# Nanobody designs against a TlpA family reductase

The target is a TlpA family protein disulfide reductase from Sphingobacteriaceae.

Target sequence: MRGQVVLIDFWGSWCGPCKVSMPHLKGLYSKYKENGFEIVGIAQEHGKTLEVSKNSWNNAIGELGLEWINVLNNDGKEQFDIVKAYHVRGFPTKILLDEEGKVLLRVTASATNDIDRALQDIYGF

Starting nanobody, numbered sequentially like the target: QVQLVESGGGLVQAGGSLRLSCAVSGRTSDIVLAGWFRQAPGKEREFVATIYWRPGLTLYADSVKGRFTISRDTAKNMVFLQMNSLKIEDTALYYCAVIGSRTIGSVAKPGQYDYWGQGTQVTVSS

The two are predicted to dock like this:
Amino acid sequence: MRGQVVLIDFWGSWCGPCKVSMPHLKGLYSKYKENGFEIVGIAQEHGKTLEVSKNSWNNAIGELGLEWINVLNNDGKEQFDIVKAYHVRGFPTKILLDEEGKVLLRVTASATNDIDRALQDIYGF
Amino acid sequence: QVQLVESGGGLVQAGGSLRLSCAVSGRTSDIVLAGWFRQAPGKEREFVATIYWRPGLTLYADSVKGRFTISRDTAKNMVFLQMNSLKIEDTALYYCAVIGSRTIGSVAKPGQYDYWGQGTQVTVSS
Repeated sequence: MRGQVVLIDFWGSWCGPCKVSMPHLKGLYSKYKENGFEIVGIAQEHGKTLEVSKNSWNNAIGELGLEWINVLNNDGKEQFDIVKAYHVRGFPTKILLDEEGKVLLRVTASATNDIDRALQDIYGF
Repeated sequence: QVQLVESGGGLVQAGGSLRLSCAVSGRTSDIVLAGWFRQAPGKEREFVATIYWRPGLTLYADSVKGRFTISRDTAKNMVFLQMNSLKIEDTALYYCAVIGSRTIGSVAKPGQYDYWGQGTQVTVSS
């Protein structure tokens, strides 16, 4: 299946700029998901307990209407810290991966224009 | 509905190797992660390893890091666990499991996994 790429979106419910970008990401997801495009949202929350962090995360997913794969980095972080593994230093960070996990593109803080162009090149529309 | 069938278990001497396989059938388009758990007699089901179906990112329990390798073949819907340098403590019933849910907490918790195989026995002797 052509264009089996994944966008990892590093975000948190506390991150205003992350949340401002969600309508655009939802547009990209709707546009390309039938062609094999997937989004994995990796959330890092700042609740004083894991339970508080889970609640903030779940509430934000619902309020923003996020329909892609959502993962809470806080849960099981001592076994694997995805934010650390990808050397994410700030939020938002978006990383586009091919089907084998190789990084195609990494963007921080800036608009998603580079991601739009990459997806257009991969899918042809 | 997803079905999982494990194979490759058996009796092996400490220091030896085994390769476990898991055939995934049914609604395989729903697979998000696939993993391995194990359960020794009288103990809780324990996380071993998991792999994101896409993009192939892997996670391991500390007790198996460097010795076990999880992999998958998305075309054949297979999950594998290569187990090297086996120890007596690795003796357990090994389960293949799949997450189909799109909201995921800890991948180390059995409750996160929606579908389970029946298990394959691995017995490590001295």

All structures and outcomes here are model predictions, not experimental measurements.

## CDR contacts with the target's strands

Q: Could three nanobody swaps, R to A at position 54, R to Y at 102 and I to L at 104, give a tighter predicted hold on the target?

A: No, a far looser one, and the model cannot place this binder reliably. In the starting design, R54 in CDR2 hydrogen-bonds to the target's G36 backbone. In CDR3, R102 hydrogen-bonds to the target's Y29 and forms a salt bridge with E38, while R102 and I104 pair backbone to backbone with the target's N70–L72 strand. Losing both arginines may be costly, but no swap is isolated. The starting design remains the baseline.

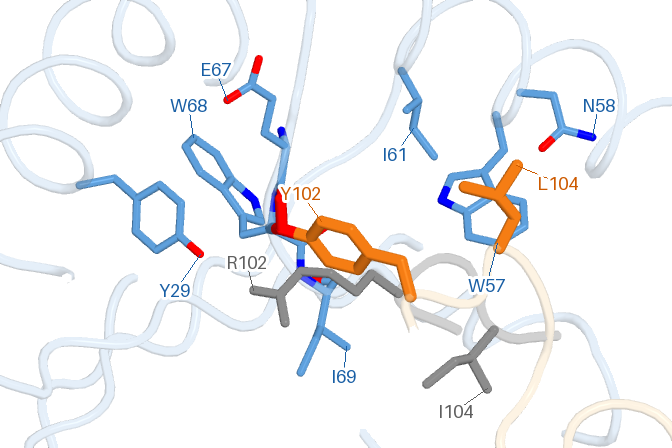
R to Y at 102 and I to L at 104 near the target's Y29, W57 and I69, with old side chains gray, new ones orange and target residues blue. Dashes in these pictures mark polar contacts in a single prediction; some don't hold up in repeat predictions, and the text doesn't count them.

Q: What happens to predicted binding if we go with Y to F at position 52?

A: It improves, and this becomes the baseline. Y52 in CDR2 only grazes the target's V71, whereas F52 rests against V40, I69 and V71. Dropping the hydroxyl probably suits this nonpolar patch. Nearby, the binder's R54 trades the target's G36 for a hydrogen bond to the K33 backbone and a salt bridge with E38.

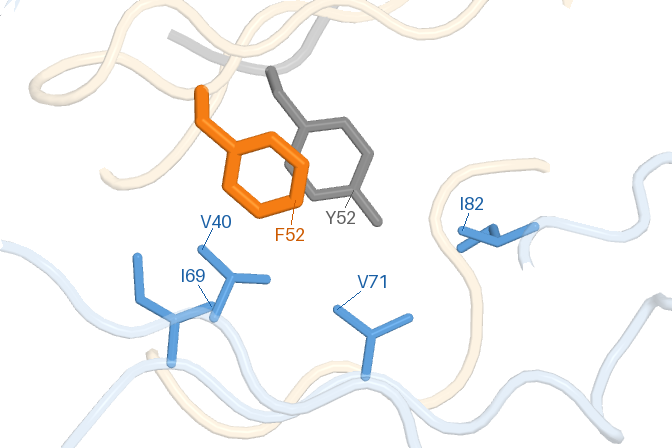
Y to F at 52, with the target's V40, I69, V71 and I82.

Q: Assume F to Y at position 52, R to S at 54 and L to F at 57 are introduced. Is binding predicted to drop?

A: Yes, steeply. The binder's Y52 loses the target's V71, and S54 gives up K33 and E38 for a hydrogen bond to Q4. F57 keeps the target's I8 and adds Y86. Restoring the hydroxyl undoes the previous gain and probably contributes, though the swaps cannot be separated here.

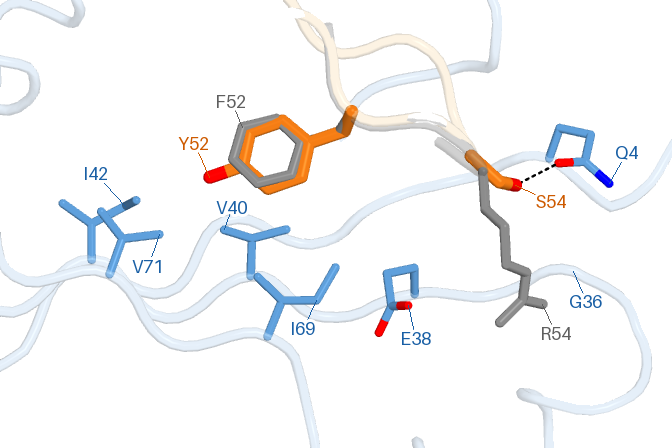
R to S at 54 and F to Y at 52, with the target's Q4, E38, V40, I69 and V71.

Q: What's the predicted binding verdict on V to P at position 32 with P to N at 55?

A: Unfavorable: weaker binding. Position 32 in CDR1 still touches the target's I69, and position 55 still touches V6 and E38, so their own contacts do not explain it. The binder's R102 loses Y29, E67 and W68, hinting that adding one proline and removing another reshapes the loops.

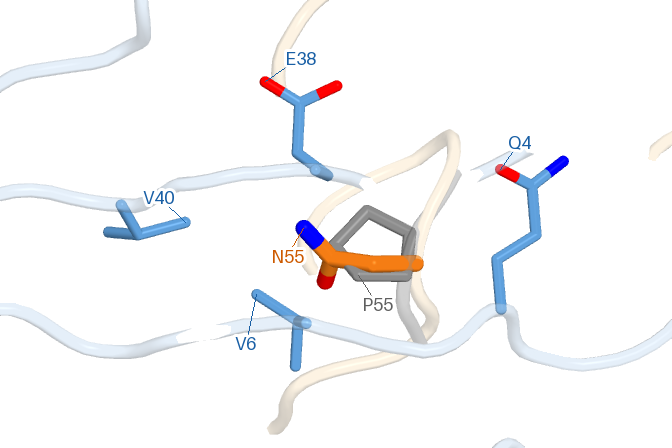
P to N at 55, with the target's Q4, V6, E38 and V40.

## The D75 loop and the CDR2 patch

Q: What does S to L at position 106 do to predicted affinity?

A: It lowers it sharply. S106 in CDR3 lies against the target's D75 and hydrogen-bonds to its backbone. L106 stays beside D75 but bonds through its own backbone instead. Farther off, the binder's F52 loses I69, and R54 loses K33 and E38. A bulkier side chain here may unsettle the whole fit.

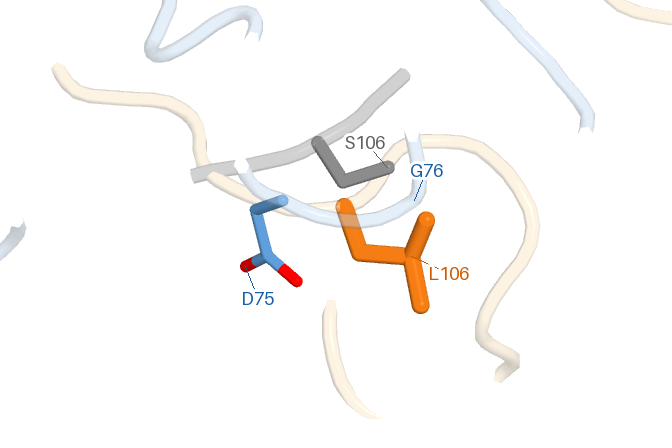
S to L at 106, with the target's D75 and G76.

Q: If the binder carried P to I at position 55, L to Y at 57 and R to W at 102, would its predicted grip loosen?

A: Yes, greatly, and it settles in a different position. I55 reaches the target's I8, V40, Y86 and L97, while Y57 moves from I8 to F80 and A85. W102 touches the target's W57 but loses the arginine's bonds, including the backbone pairing with N70, and the binder's I104 unpairs from L72. The new nonpolar contacts apparently cannot replace that pairing.

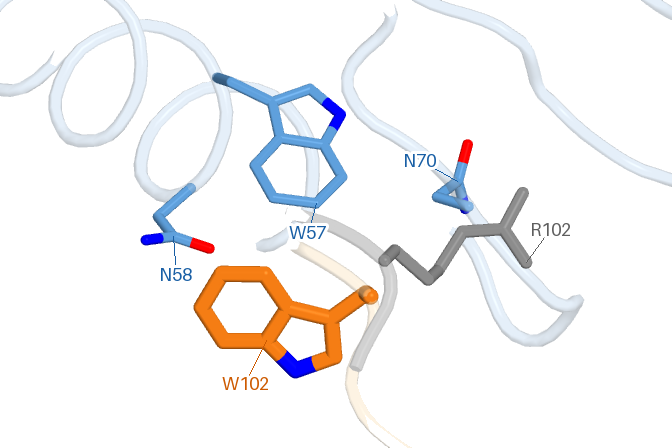
R to W at 102 with the target's W57, N58 and N70, the old binder overlaid on the new pose.

Q: Could F to W at position 52, R to T at 54 and S to Y at 106 tighten the modelled hold?

A: No, it is much looser, and the binder shifts. W52 keeps the target's V40 and V71 but loses I69. T54 leaves K33 and E38 for G3, V6 and E99, and Y106 spreads over D75, G76 and Q79. Either larger ring may fit poorly, and the lost salt bridge could also matter.

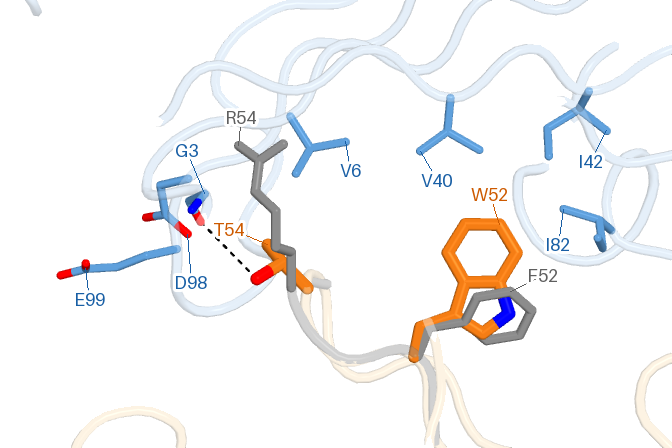
R to T at 54 and F to W at 52 with the target's G3, V6, V40 and E99, the old binder overlaid on the new pose.

Q: What happens to computed binding with S to R at position 106 alone?

A: It gets much weaker. R106 replaces serine's hydrogen bond with a salt bridge to the target's D75, but also approaches the target's positively charged K54. The binder moves, and its own R54 loses K33 and E38. Repulsion may contribute, but uncharged leucine also fares badly, so size is the likelier shared cause.

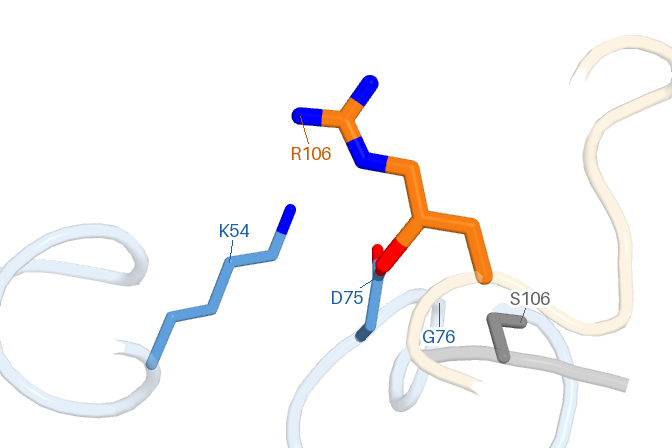
S to R at 106, with the target's K54, D75 and G76.

Q: Assume R to S at position 54 accompanies S to R at 106. Is binding predicted to drop?

A: Yes, far below the baseline, with no dependable placement to inspect. The swaps remove the side chains that bond to the target's K33, E38 and D75. Shortening the binder's residue 54 does not rescue R106.

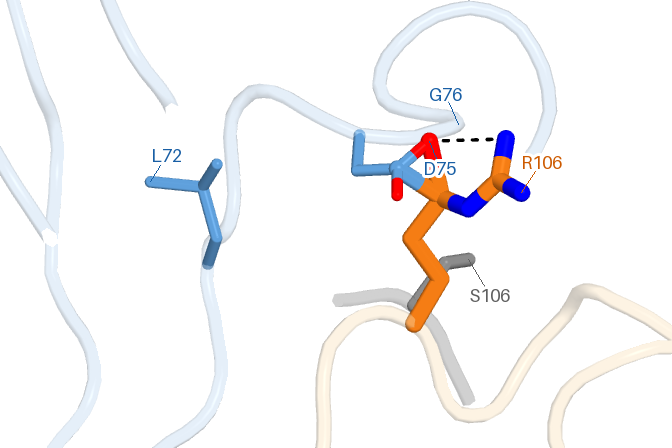
S to R at 106, with the target's L72, D75 and G76.

## Around the target's W57

Q: What's the predicted verdict on R to K at position 102, T to V at 103 and G to S at 105?

A: Favorable: stronger binding, and all three enter the baseline. K102 keeps the target's I69 and the backbone pairing with N70, while giving up Y29, E38, E67 and W68. V103 replaces threonine against the target's W57, and S105 meets that ring, which glycine only brushed. A better fit around W57 is plausible, but no single swap can take the credit.

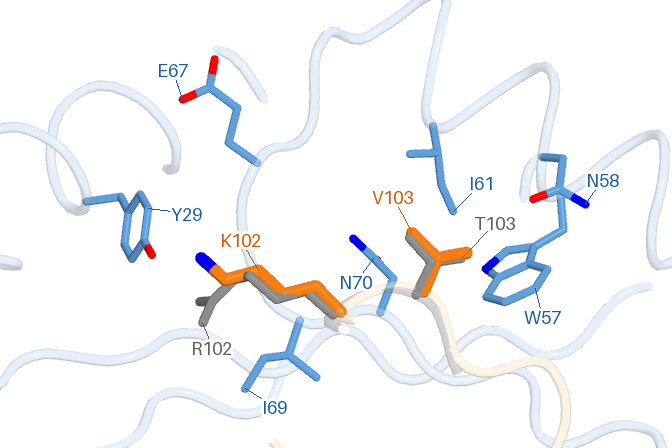
R to K at 102 and T to V at 103, with the target's Y29, W57, E67, I69 and N70.

Q: What do P to W at position 55 and S to N at 105 do to predicted affinity?

A: They lower it. W55 adds the target's V40 and I69 to proline's V6 and E38, but the binder's F52 loses I69. N105 leaves the target's W57 for K54. Tryptophan may crowd F52, or leaving W57 may be the cost.

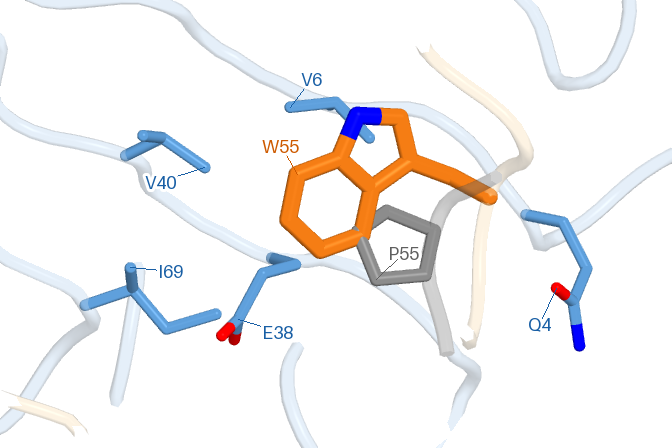
P to W at 55, with the target's V6, E38, V40 and I69.

## CDR3 along the target's N70–I82 stretch

Q: With V to I at position 107, would the binder lose grip in the model?

A: No, its grip stays about the same, and the swap is not kept. V107 skims the target's V71 and F80, while the longer I107 sits against F80 and I82. The extra nonpolar contact brings no clear gain.

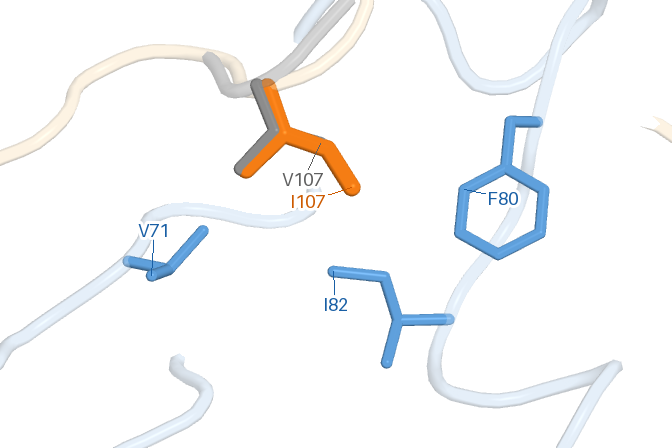
V to I at 107, with the target's V71, F80 and I82.

Q: Could V to I at position 107 together with Q to Y at 112 give a tighter predicted hold?

A: Yes, and both join the baseline. Q112 has no lasting target contact, whereas Y112 lies against the target's K54 and D75 and hydrogen-bonds to both. I107 touches V71, F80 and I82, and the binder's framework residue F47 gains a backbone hydrogen bond to Q79. Since I107 alone changes little, tyrosine's ring and hydroxyl probably drive the gain, though Y112 is not tested without I107.

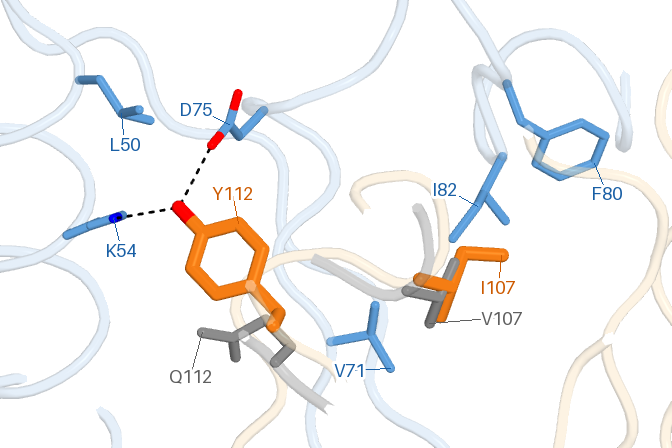
V to I at 107 and Q to Y at 112, with the target's K54, V71, D75, F80 and I82.

Q: What happens to predicted binding with V to Y at position 32, I to H at 104 and S to R at 106?

A: It gets far weaker, and the model finds no convincing arrangement. In the baseline, V32 touches the target's I69, I104 lies against V71, and S106 bonds to D75. R106 is already harmful alone, so this says little about the other swaps.

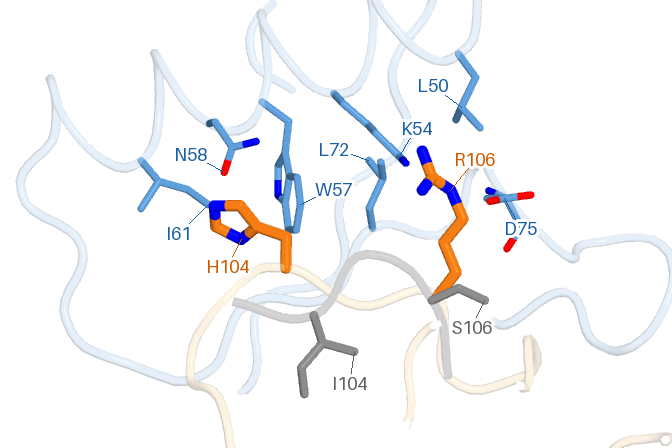
I to H at 104 and S to R at 106 with the target's K54, W57, L72 and D75, the variant overlaid on the earlier design's pose.

Q: Assume K to S at position 102 and V to L at 103. Is binding predicted to drop?

A: No, it is predicted to stay level, so the baseline stands. S102 loses the hydrogen bond that K102 makes to the target's E67 backbone in this baseline, but keeps I69 and the N70 pairing. L103 adds I61 to its contact with W57. Backbone pairing may matter more than charge at 102, unless the swaps offset each other.

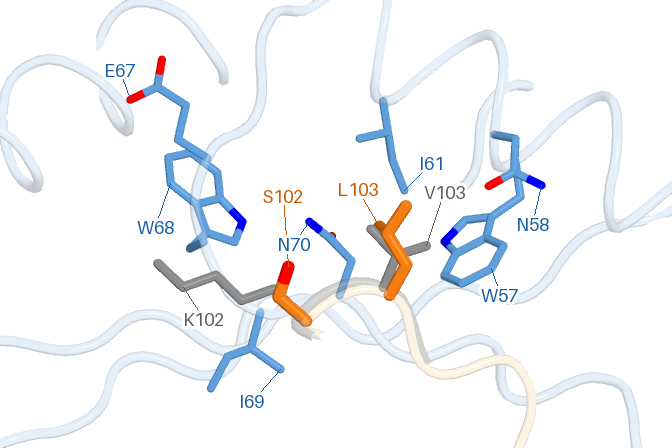
K to S at 102 and V to L at 103, with the target's W57, I61, E67, I69 and N70.

## What the target wants from a binder

The best design carries F52, K102, V103, S105, I107 and Y112. Its interface is modelled with confidence, and it is predicted to bind far better than the starting nanobody.

Final sequence: QVQLVESGGGLVQAGGSLRLSCAVSGRTSDIVLAGWFRQAPGKEREFVATIFWRPGLTLYADSVKGRFTISRDTAKNMVFLQMNSLKIEDTALYYCAVIGSKVISSIAKPGYYDYWGQGTQVTVSS

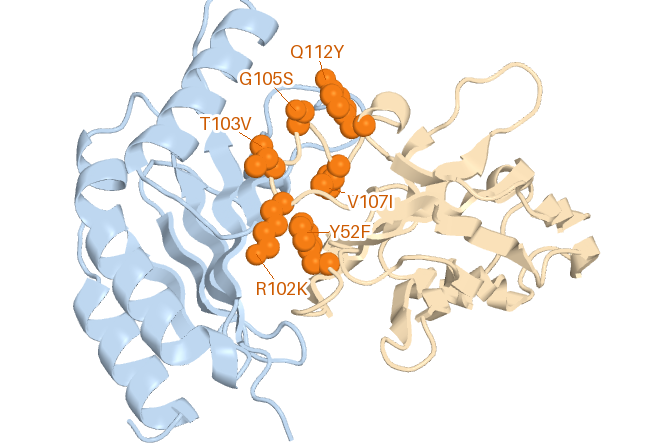
The whole final complex, with the target pale blue, the binder pale orange and side chains that differ from the start as orange spheres.

The predictions favor a CDR3 whose residues 102 and 104 pair backbone to backbone with the target's N70 and L72. Lysine or serine at 102 preserves that pairing, with valine or leucine at 103 against the target's W57. They also favor phenylalanine at 52 on the target's V40, I69 and V71, and valine or isoleucine at 107 near F80. At the target's D75, they prefer a small serine at 106, with tyrosine at 112 linking D75 and K54.

The clearest thing to avoid is bulk at 106, even when it offers a salt bridge. Designs that replace the binder's R54 or P55, or put an aromatic ring at 102, are also predicted to bind less well, though those swaps always come with others.